Client: My target is a diphosphoinositol-polyphosphate diphosphatase from a Bdellovibrionales bacterium, possibly one domain of it, and my binder is a 94-residue miniprotein. Here are the two sequences.

Target: MLNDLARLQHYWFMTNLHKFLVHSLVLFYSATGLAYIPNFSRVTPEIYRGGRPQKQDFALLKSQGIRTVISLEVKSTVASEAKAVKQAGMKFLSLPMSVYDAPTNREMDTILDWLTDPMLQPVFVHCKHGEDRSGLVIGVFRVEEMDWDAESAHREMLQKGFHTYYYPLEDFFWKRVSR

Starting binder: MSGEYRPSKKDLERPIEDILEEPDDENVNKPRLIRLNVDEDEEDDDSDDDDEPLSLKQVKEFVKQYEGHPRLELKVFYSEERKQWMLQIIKRKA

The predicted pose of the binder on its target:
Amino acid sequence: MLNDLARLQHYWFMTNLHKFLVHSLVLFYSATGLAYIPNFSRVTPEIYRGGRPQKQDFALLKSQGIRTVISLEVKSTVASEAKAVKQAGMKFLSLPMSVYDAPTNREMDTILDWLTDPMLQPVFVHCKHGEDRSGLVIGVFRVEEMDWDAESAHREMLQKGFHTYYYPLEDFFWKRVSR
Amino acid sequence: MSGEYRPSKKDLERPIEDILEEPDDENVNKPRLIRLNVDEDEEDDDSDDDDEPLSLKQVKEFVKQYEGHPRLELKVFYSEERKQWMLQIIKRKA
């Protein structure tokens, strides 16, 4: 009786797991507040990505074990975010990036150094929507630090909402990973 | 380059909304460009789904909605340098 009930519950759960994982994680994060970070996800155990946090999200990021917040947003948002991040007990790093201009290779090198620095990890890297600028950075990270092929990295970028109509970022990705 | 991407109405609204939400800065009056990957010969989709890719004609109709806008100038043009159609967005001082 109990074994049969557990098997039926397990089967129903496993056949619906992908739907429940997506919806349950969203609902879970909504109850804790993290579901308000657009496009929030884990890249590796030490690296997280997403869009712009709200003020209440910084304490939650800290409680999740995040040590460093990396902002790719424009300069006008940096001072107030830096204050909120530091007040929550995390380090704050900023490298503003436009979707209308390619970053330089040196700027990308700097971001990748931050993402891979054990003294900064776990890190959360973000832009406004968690799609284009965050997508570019993580796409390059997948290829150069994790040895993904470029097509698979680009596919993940598209899956996470990267827009190829921002051609300076699209062109930068392919040029950078083809070196 | 990978993939030709044709923006939907929703895709074109995203950069416009983001630009309007930005504080004024040194980029006021600066052109900002996105690529359209549209052809003059493409058939119009008569769906009113905001997620459907737009034809060049539909992009031009979308841009006309911004004629007289107090903060924005939108322009569709063919870039000889990039050999593709572009949308130019300029935010003006209030």

Which part of the target does the binder sit on?

Consultant: It sits on target loops running through Y100, K128 to E131 and F162 to Y166, plus helix residues such as Y167 and D171. The surface mixes tyrosine rings with charged side chains. The binder meets it with an N-terminal loop, helix 1, strand 1 and a few residues near strand 3. In helix 1, binder D18 and E21 pair with target K128, and binder R14 pairs with target E131. The structures are computed, and so are the outcomes: each effect is judged by comparing how a structure prediction model scores the interfaces. Nothing here is measured.

Client: The starting design is the parent sequence for now. If the binder carried P15->I, would its predicted binding to the target get stronger?

Consultant: Yes, it is predicted to get stronger, so this mutant becomes the parent sequence. Position 15 is in helix 1, where the proline only grazes target Y100, Y165 and Y166. The isoleucine rests firmly against Y165 and Y166. In the same model, binder Y5 gains contact with target H163 and a backbone hydrogen bond to T164, and P7 reaches Y165. A likely reason is that a larger greasy side chain suits the tyrosine rings.

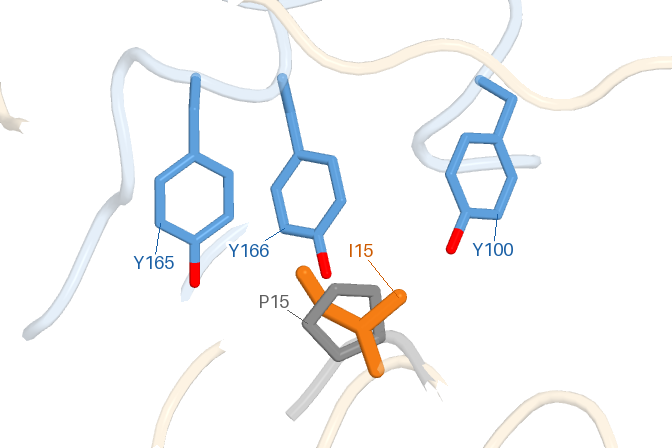
P15->I in helix 1, with the old side chain in gray, the new one in orange and target residues Y100, Y165 and Y166 in blue. Throughout, dashed lines are the polar contacts of just the one model drawn; only those that persist from model to model count as bonds in the text.

Client: Is R32->Q harmful or helpful to the predicted complex with the target?

Consultant: Neither; it is predicted to be roughly neutral, and the parent sequence stays. Residue 32 is in strand 1, and both arginine and glutamine lie against target Y100. Elsewhere, binder E22 and E26 gain contact with target V74, and the E26 side chain hydrogen-bonds to the backbone of K75, while binder I34 loses Y100. These gains and that loss may offset each other.

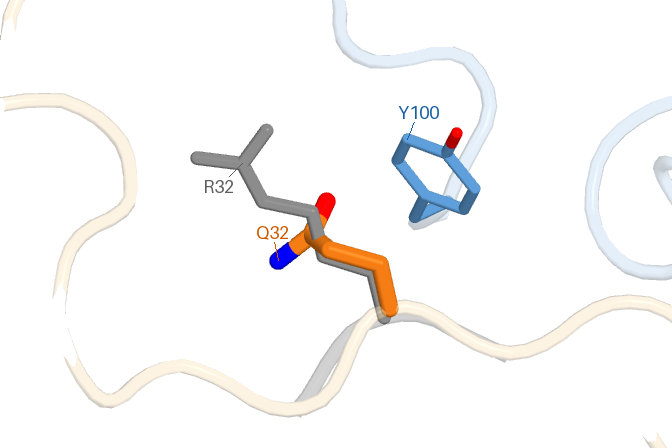
R32->Q in strand 1, beside target Y100.

Client: If it isn't too much trouble, could you let me know whether G3->D is likely to hurt the interaction with the target?

Consultant: No, the interaction is predicted to stay about the same, so the parent sequence is unchanged. Residue 3 is in the N-terminal loop and has no lasting contact with the target, as glycine or as aspartate. With nothing nearby to meet, the new charge probably has little to act on.

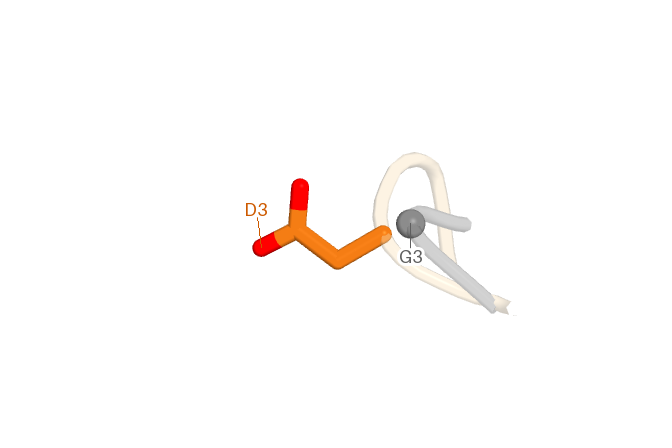
G3->D in the N-terminal loop, with no target residue close enough to be drawn.

Client: Is the D18->T variant worth pursuing for binding?

Consultant: No, it is predicted to bind worse, and the parent sequence stays. D18 is in helix 1, where its negative charge forms a salt bridge with target K128 and it also hydrogen-bonds to target H129. Threonine has no charge and only brushes those two residues. Losing the charge pairing is the likely cause.

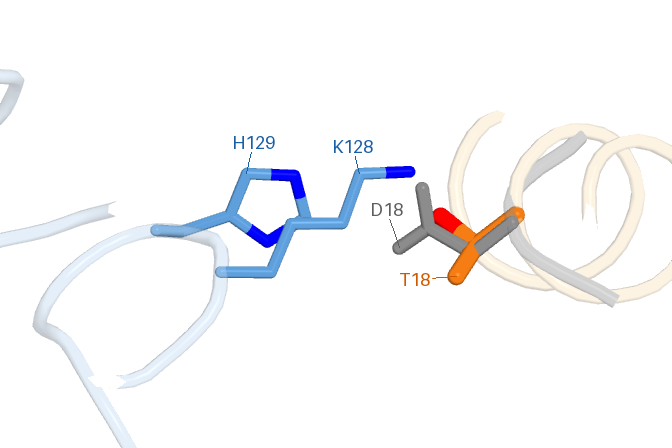
D18->T in helix 1, facing target K128 and H129.

Client: If the binder carried Y5->W, D18->F and E26->D together, would its predicted binding get stronger?

Consultant: No, it is predicted to weaken by a large margin, and the parent sequence stays. In the N-terminal loop, W5 keeps the backbone hydrogen bond to target T164 but loses the tyrosine's contact with H163 and Y165. In helix 1, F18 still lies against K128 and H129, without the salt bridge or hydrogen bond. Residue 26, in a loop, has no lasting contact either way. The lost charge at 18 probably contributes, as it did with threonine, but the shares of the three edits can't be separated.

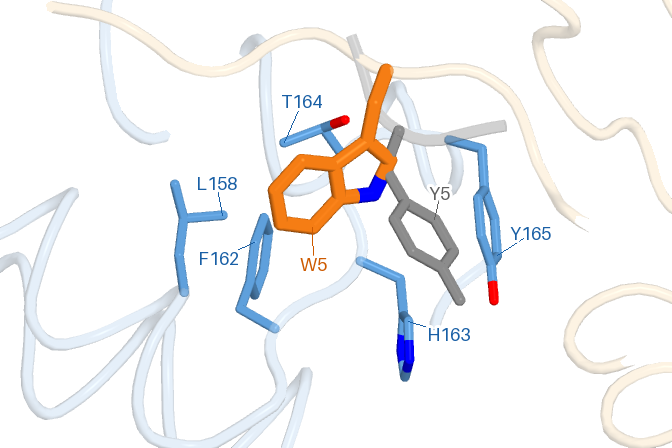
Y5->W in the N-terminal loop, near target L158, F162, H163, T164 and Y165.

Client: Is the combination of E4->P, R32->N and L33->P harmful or helpful to the predicted complex?

Consultant: Neither; the prediction is about level, so the parent sequence stays. P4, in the N-terminal loop, now touches target L158 and H163 and makes backbone hydrogen bonds with T164, where the glutamate had only a marginal contact. Its neighbor Y5 loses its contacts with H163, T164 and Y165. In strand 1, N32 stays against Y100, and P33 keeps Y167 and adds Y100. Contacts seem to have been traded rather than gained overall.

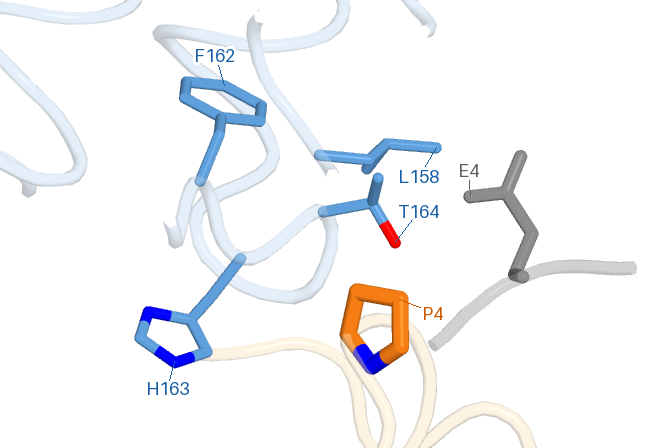
E4->P in the N-terminal loop, with the old binder laid onto the new pose, near target L158, F162, H163 and T164.

Client: Could you let me know whether R32->Y is likely to hurt the interaction with the target?

Consultant: Yes, it is predicted to hurt it, and the parent sequence stays. The contacts don't explain why: the tyrosine lies against target Y100, just as the arginine does. Glutamine at this strand 1 position is predicted to be neutral, so the bulky aromatic ring may be what fits poorly, but that is only a guess.

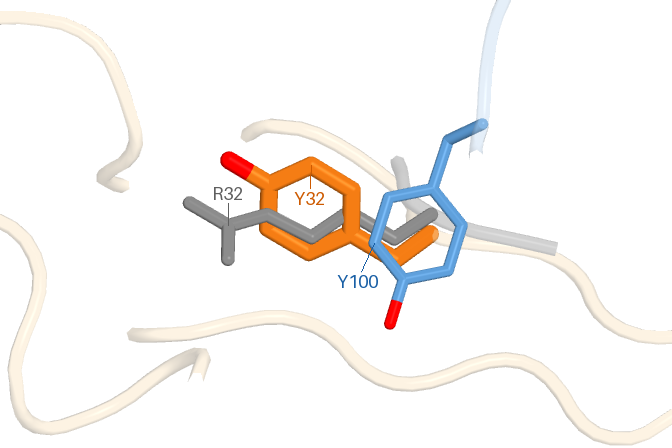
R32->Y in strand 1, beside target Y100.

Client: Is a variant with P7->N, R14->M and I15->E worth pursuing for binding?

Consultant: No, it is predicted to bind far worse, and the parent sequence stays. In helix 1, M14 loses the salt bridge with target E131 and nearly all contact with H129. E15 hydrogen-bonds to Y100 and Y166 but gives up the isoleucine's contact with Y165. N7, in the loop before the helix, still touches Y165. Farther off, binder Y5 loses its hydrogen bond to T164, and R35 its salt bridge with D171. Losing a charge pair and a greasy contact together plausibly costs a lot, though no single edit can be blamed.

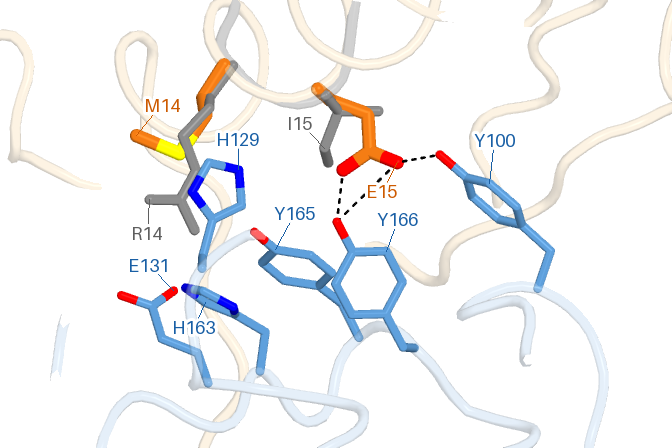
I15->E and R14->M in helix 1, near target Y100, H129, E131, H163, Y165 and Y166.

Client: If the binder carried Y5->D, E21->G and R82->I, would its predicted binding get stronger?

Consultant: No, it is predicted to stay about the same, and so does the parent sequence. D5 keeps the loop's backbone hydrogen bond to target T164 and adds one from its side chain to the T164 backbone, but loses H163 and Y165. G21, in helix 1, gives up the salt bridge with K128. I82, in a loop near strand 3, still rests on Y167. The new polar contact at 5 may make up for some of the losses.

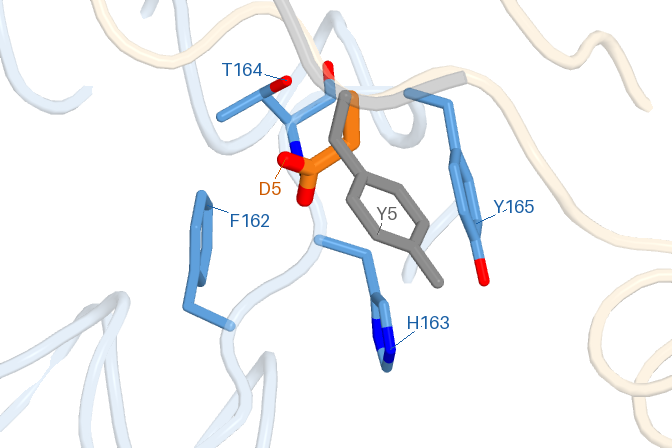
Y5->D in the N-terminal loop, near target F162, H163, T164 and Y165.

Client: Is E4->P, made alone, harmful or helpful to the predicted complex?

Consultant: Neither; it is predicted to be roughly neutral, and the parent sequence stays. P4 again reaches target L158, with backbone hydrogen bonds to T164 and Y165. Y5 again pays for it, giving up H163, Y165 and its own backbone bond to T164, though its side chain now touches T164. As in the triple mutant, one loop residue's gain appears to be its neighbor's loss.

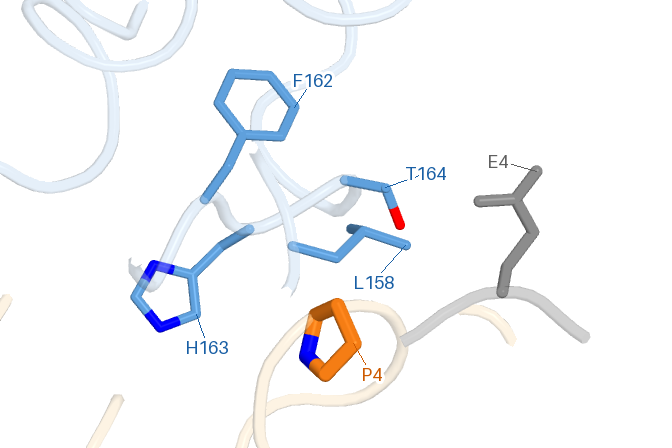
E4->P as a single edit, with the old binder laid onto the new pose, near target L158, F162, H163 and T164.

Client: Could you let me know whether P7->Y, R35->Q and R82->A together are likely to hurt the interaction?

Consultant: Yes, they are predicted to hurt it badly, and the parent sequence stays. The model no longer places this mutant reliably on the target, so its new contacts can't be read. In the parent sequence, P7 touches target Y165 and R82 lies against Y167. R35, in strand 1, has a side chain that hydrogen-bonds to the T164 backbone and pairs with D171. Glutamine can't carry that positive charge, which may matter, but the three edits aren't separated.

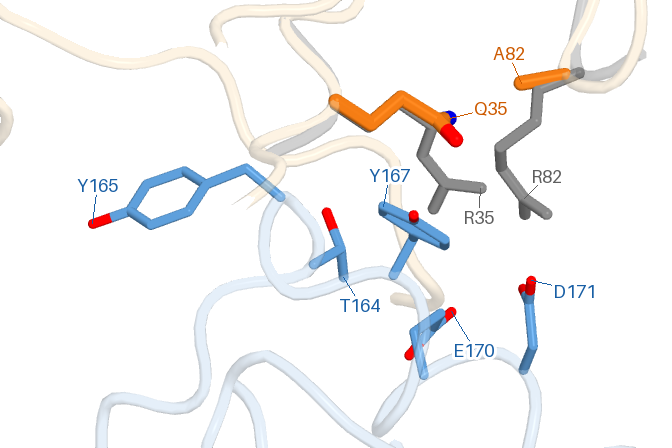
R35->Q and R82->A, with the variant laid onto the earlier design's pose, near target T164, Y165, Y167, E170 and D171.

Client: Is the E26->D variant worth pursuing for binding?

Consultant: Not for binding; it is predicted to be unchanged, and the parent sequence stays. Residue 26 is in a loop near target K75, and neither acid makes lasting contact there. The edit keeps the charge and shortens the side chain slightly, so a small effect is unsurprising. It also suggests that this edit was not the main problem in the triple mutant with Y5->W and D18->F.

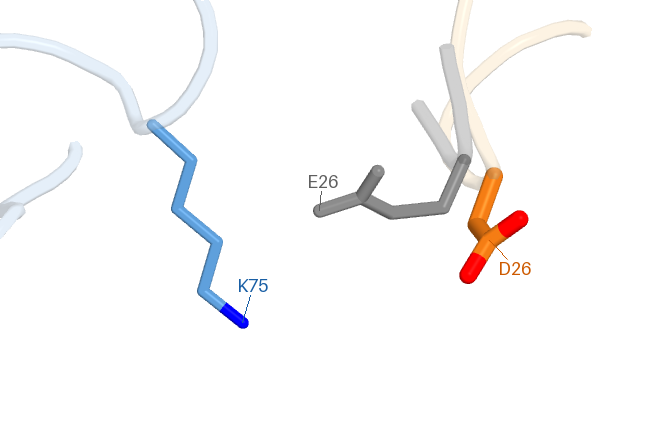
E26->D in a binder loop, near target K75.

Client: If the binder carried E4->D, E21->D and R82->F, would its predicted binding get stronger?

Consultant: No, it is predicted to stay about the same, so the parent sequence is kept. D4 is as marginal beside target T164 as the glutamate, and D21 keeps the salt bridge with K128. F82 lies against Y167, as the arginine does. The first two edits preserve charge and the third preserves the contact, which fits a flat result.

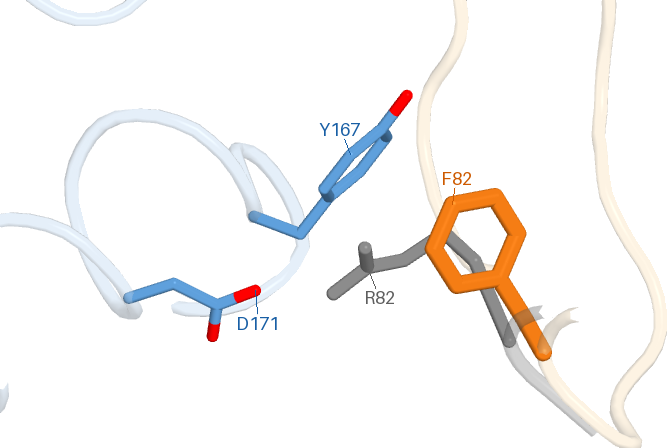
R82->F in the loop near strand 3, beside target Y167 and D171.

Client: Is the strand 1 trio R32->K, L33->M and I34->V harmful or helpful to the predicted complex?

Consultant: Neither; it is predicted to be about neutral, and the parent sequence stays. K32 still touches target Y100, and M33 still touches Y167. V34 keeps Y165 and Y166 but loses Y100, which binder I19 picks up, while I15 loses Y166. Each replacement resembles the original in charge or greasiness, which probably explains the small effect.

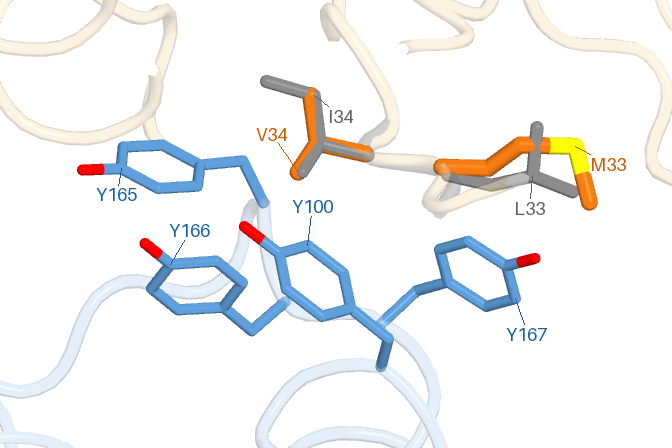
I34->V and L33->M in strand 1, near target Y100, Y165, Y166 and Y167.

Client: Could you let me know whether R82->L is likely to hurt the interaction?

Consultant: No, the interaction is predicted to stay about the same, and so does the parent sequence. L82 rests against target Y167 as the arginine does, though binder L33 loses its own contact with that ring. A greasy side chain seems an adequate stand-in here.

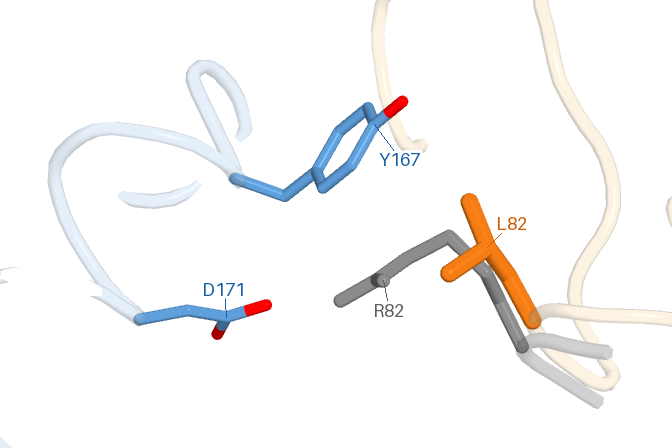
R82->L in the loop near strand 3, beside target Y167 and D171.

Client: Is a variant with Y5->T, R32->Q and Q84->E worth pursuing for binding?

Consultant: Yes, it is predicted to bind better, and it becomes the parent sequence. T5 keeps contact with target H163 and the backbone hydrogen bond to T164, and its side chain adds hydrogen bonds to T164. It gives up Y165. Q32 stays on Y100, and E22 and E26 again gain contacts around V74 and K75, as with R32->Q alone. Residue 84, in strand 3, has no lasting contact before or after. Since R32->Q alone is predicted to be neutral, the small polar threonine may be what helps, but Y5->T and Q84->E were not tried singly.

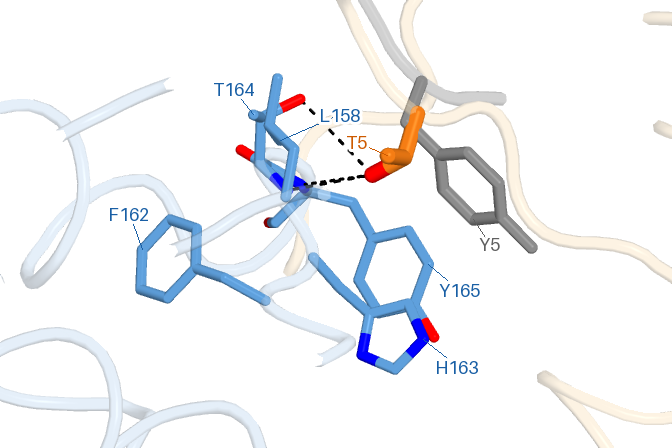
Y5->T in the N-terminal loop, near target L158, F162, H163, T164 and Y165.

Client: Which design is the overall best, then?

Consultant: That last mutant, which carries P15->I, Y5->T, R32->Q and Q84->E relative to the starting binder. It is predicted to bind better than the start, with a confidently modelled interface.

Final binder: MSGETRPSKKDLERIIEDILEEPDDENVNKPQLIRLNVDEDEEDDDSDDDDEPLSLKQVKEFVKQYEGHPRLELKVFYSEERKEWMLQIIKRKA

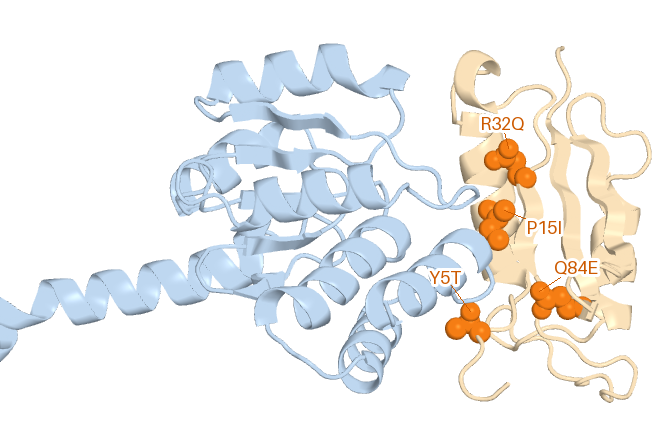
The whole final complex, with the target in pale blue, the binder in pale orange and the side chains that differ from the start as orange spheres.

Client: What does this target want from a binder?

Consultant: The predictions favor these choices. At 15, use a greasy side chain against target Y165 and Y166; glutamate there appears only in a much weaker group. At 18, keep the aspartate for K128 and H129, since threonine alone is predicted to weaken binding. Keep R14 for E131 and R35 for T164 and D171, with some doubt, because each was changed only within a poor group. At 5, a small polar residue that can hydrogen-bond to T164 looks promising, while tryptophan appears only in a poor group.

Other positions are more forgiving. At 32, glutamine is tolerated, and so are lysine and asparagine within groups, but tyrosine is best avoided. At 33 and 34, similar greasy residues hold up. At 82, leucine is neutral alone, and phenylalanine and isoleucine are neutral within groups. The salt bridge from 21 to K128 may be dispensable, since a group that loses it is predicted to hold level. Above all, avoid giving up the charge pairing at 18, and don't assume that keeping a contact keeps the predicted affinity: tyrosine at 32 still touches Y100 and fares worse.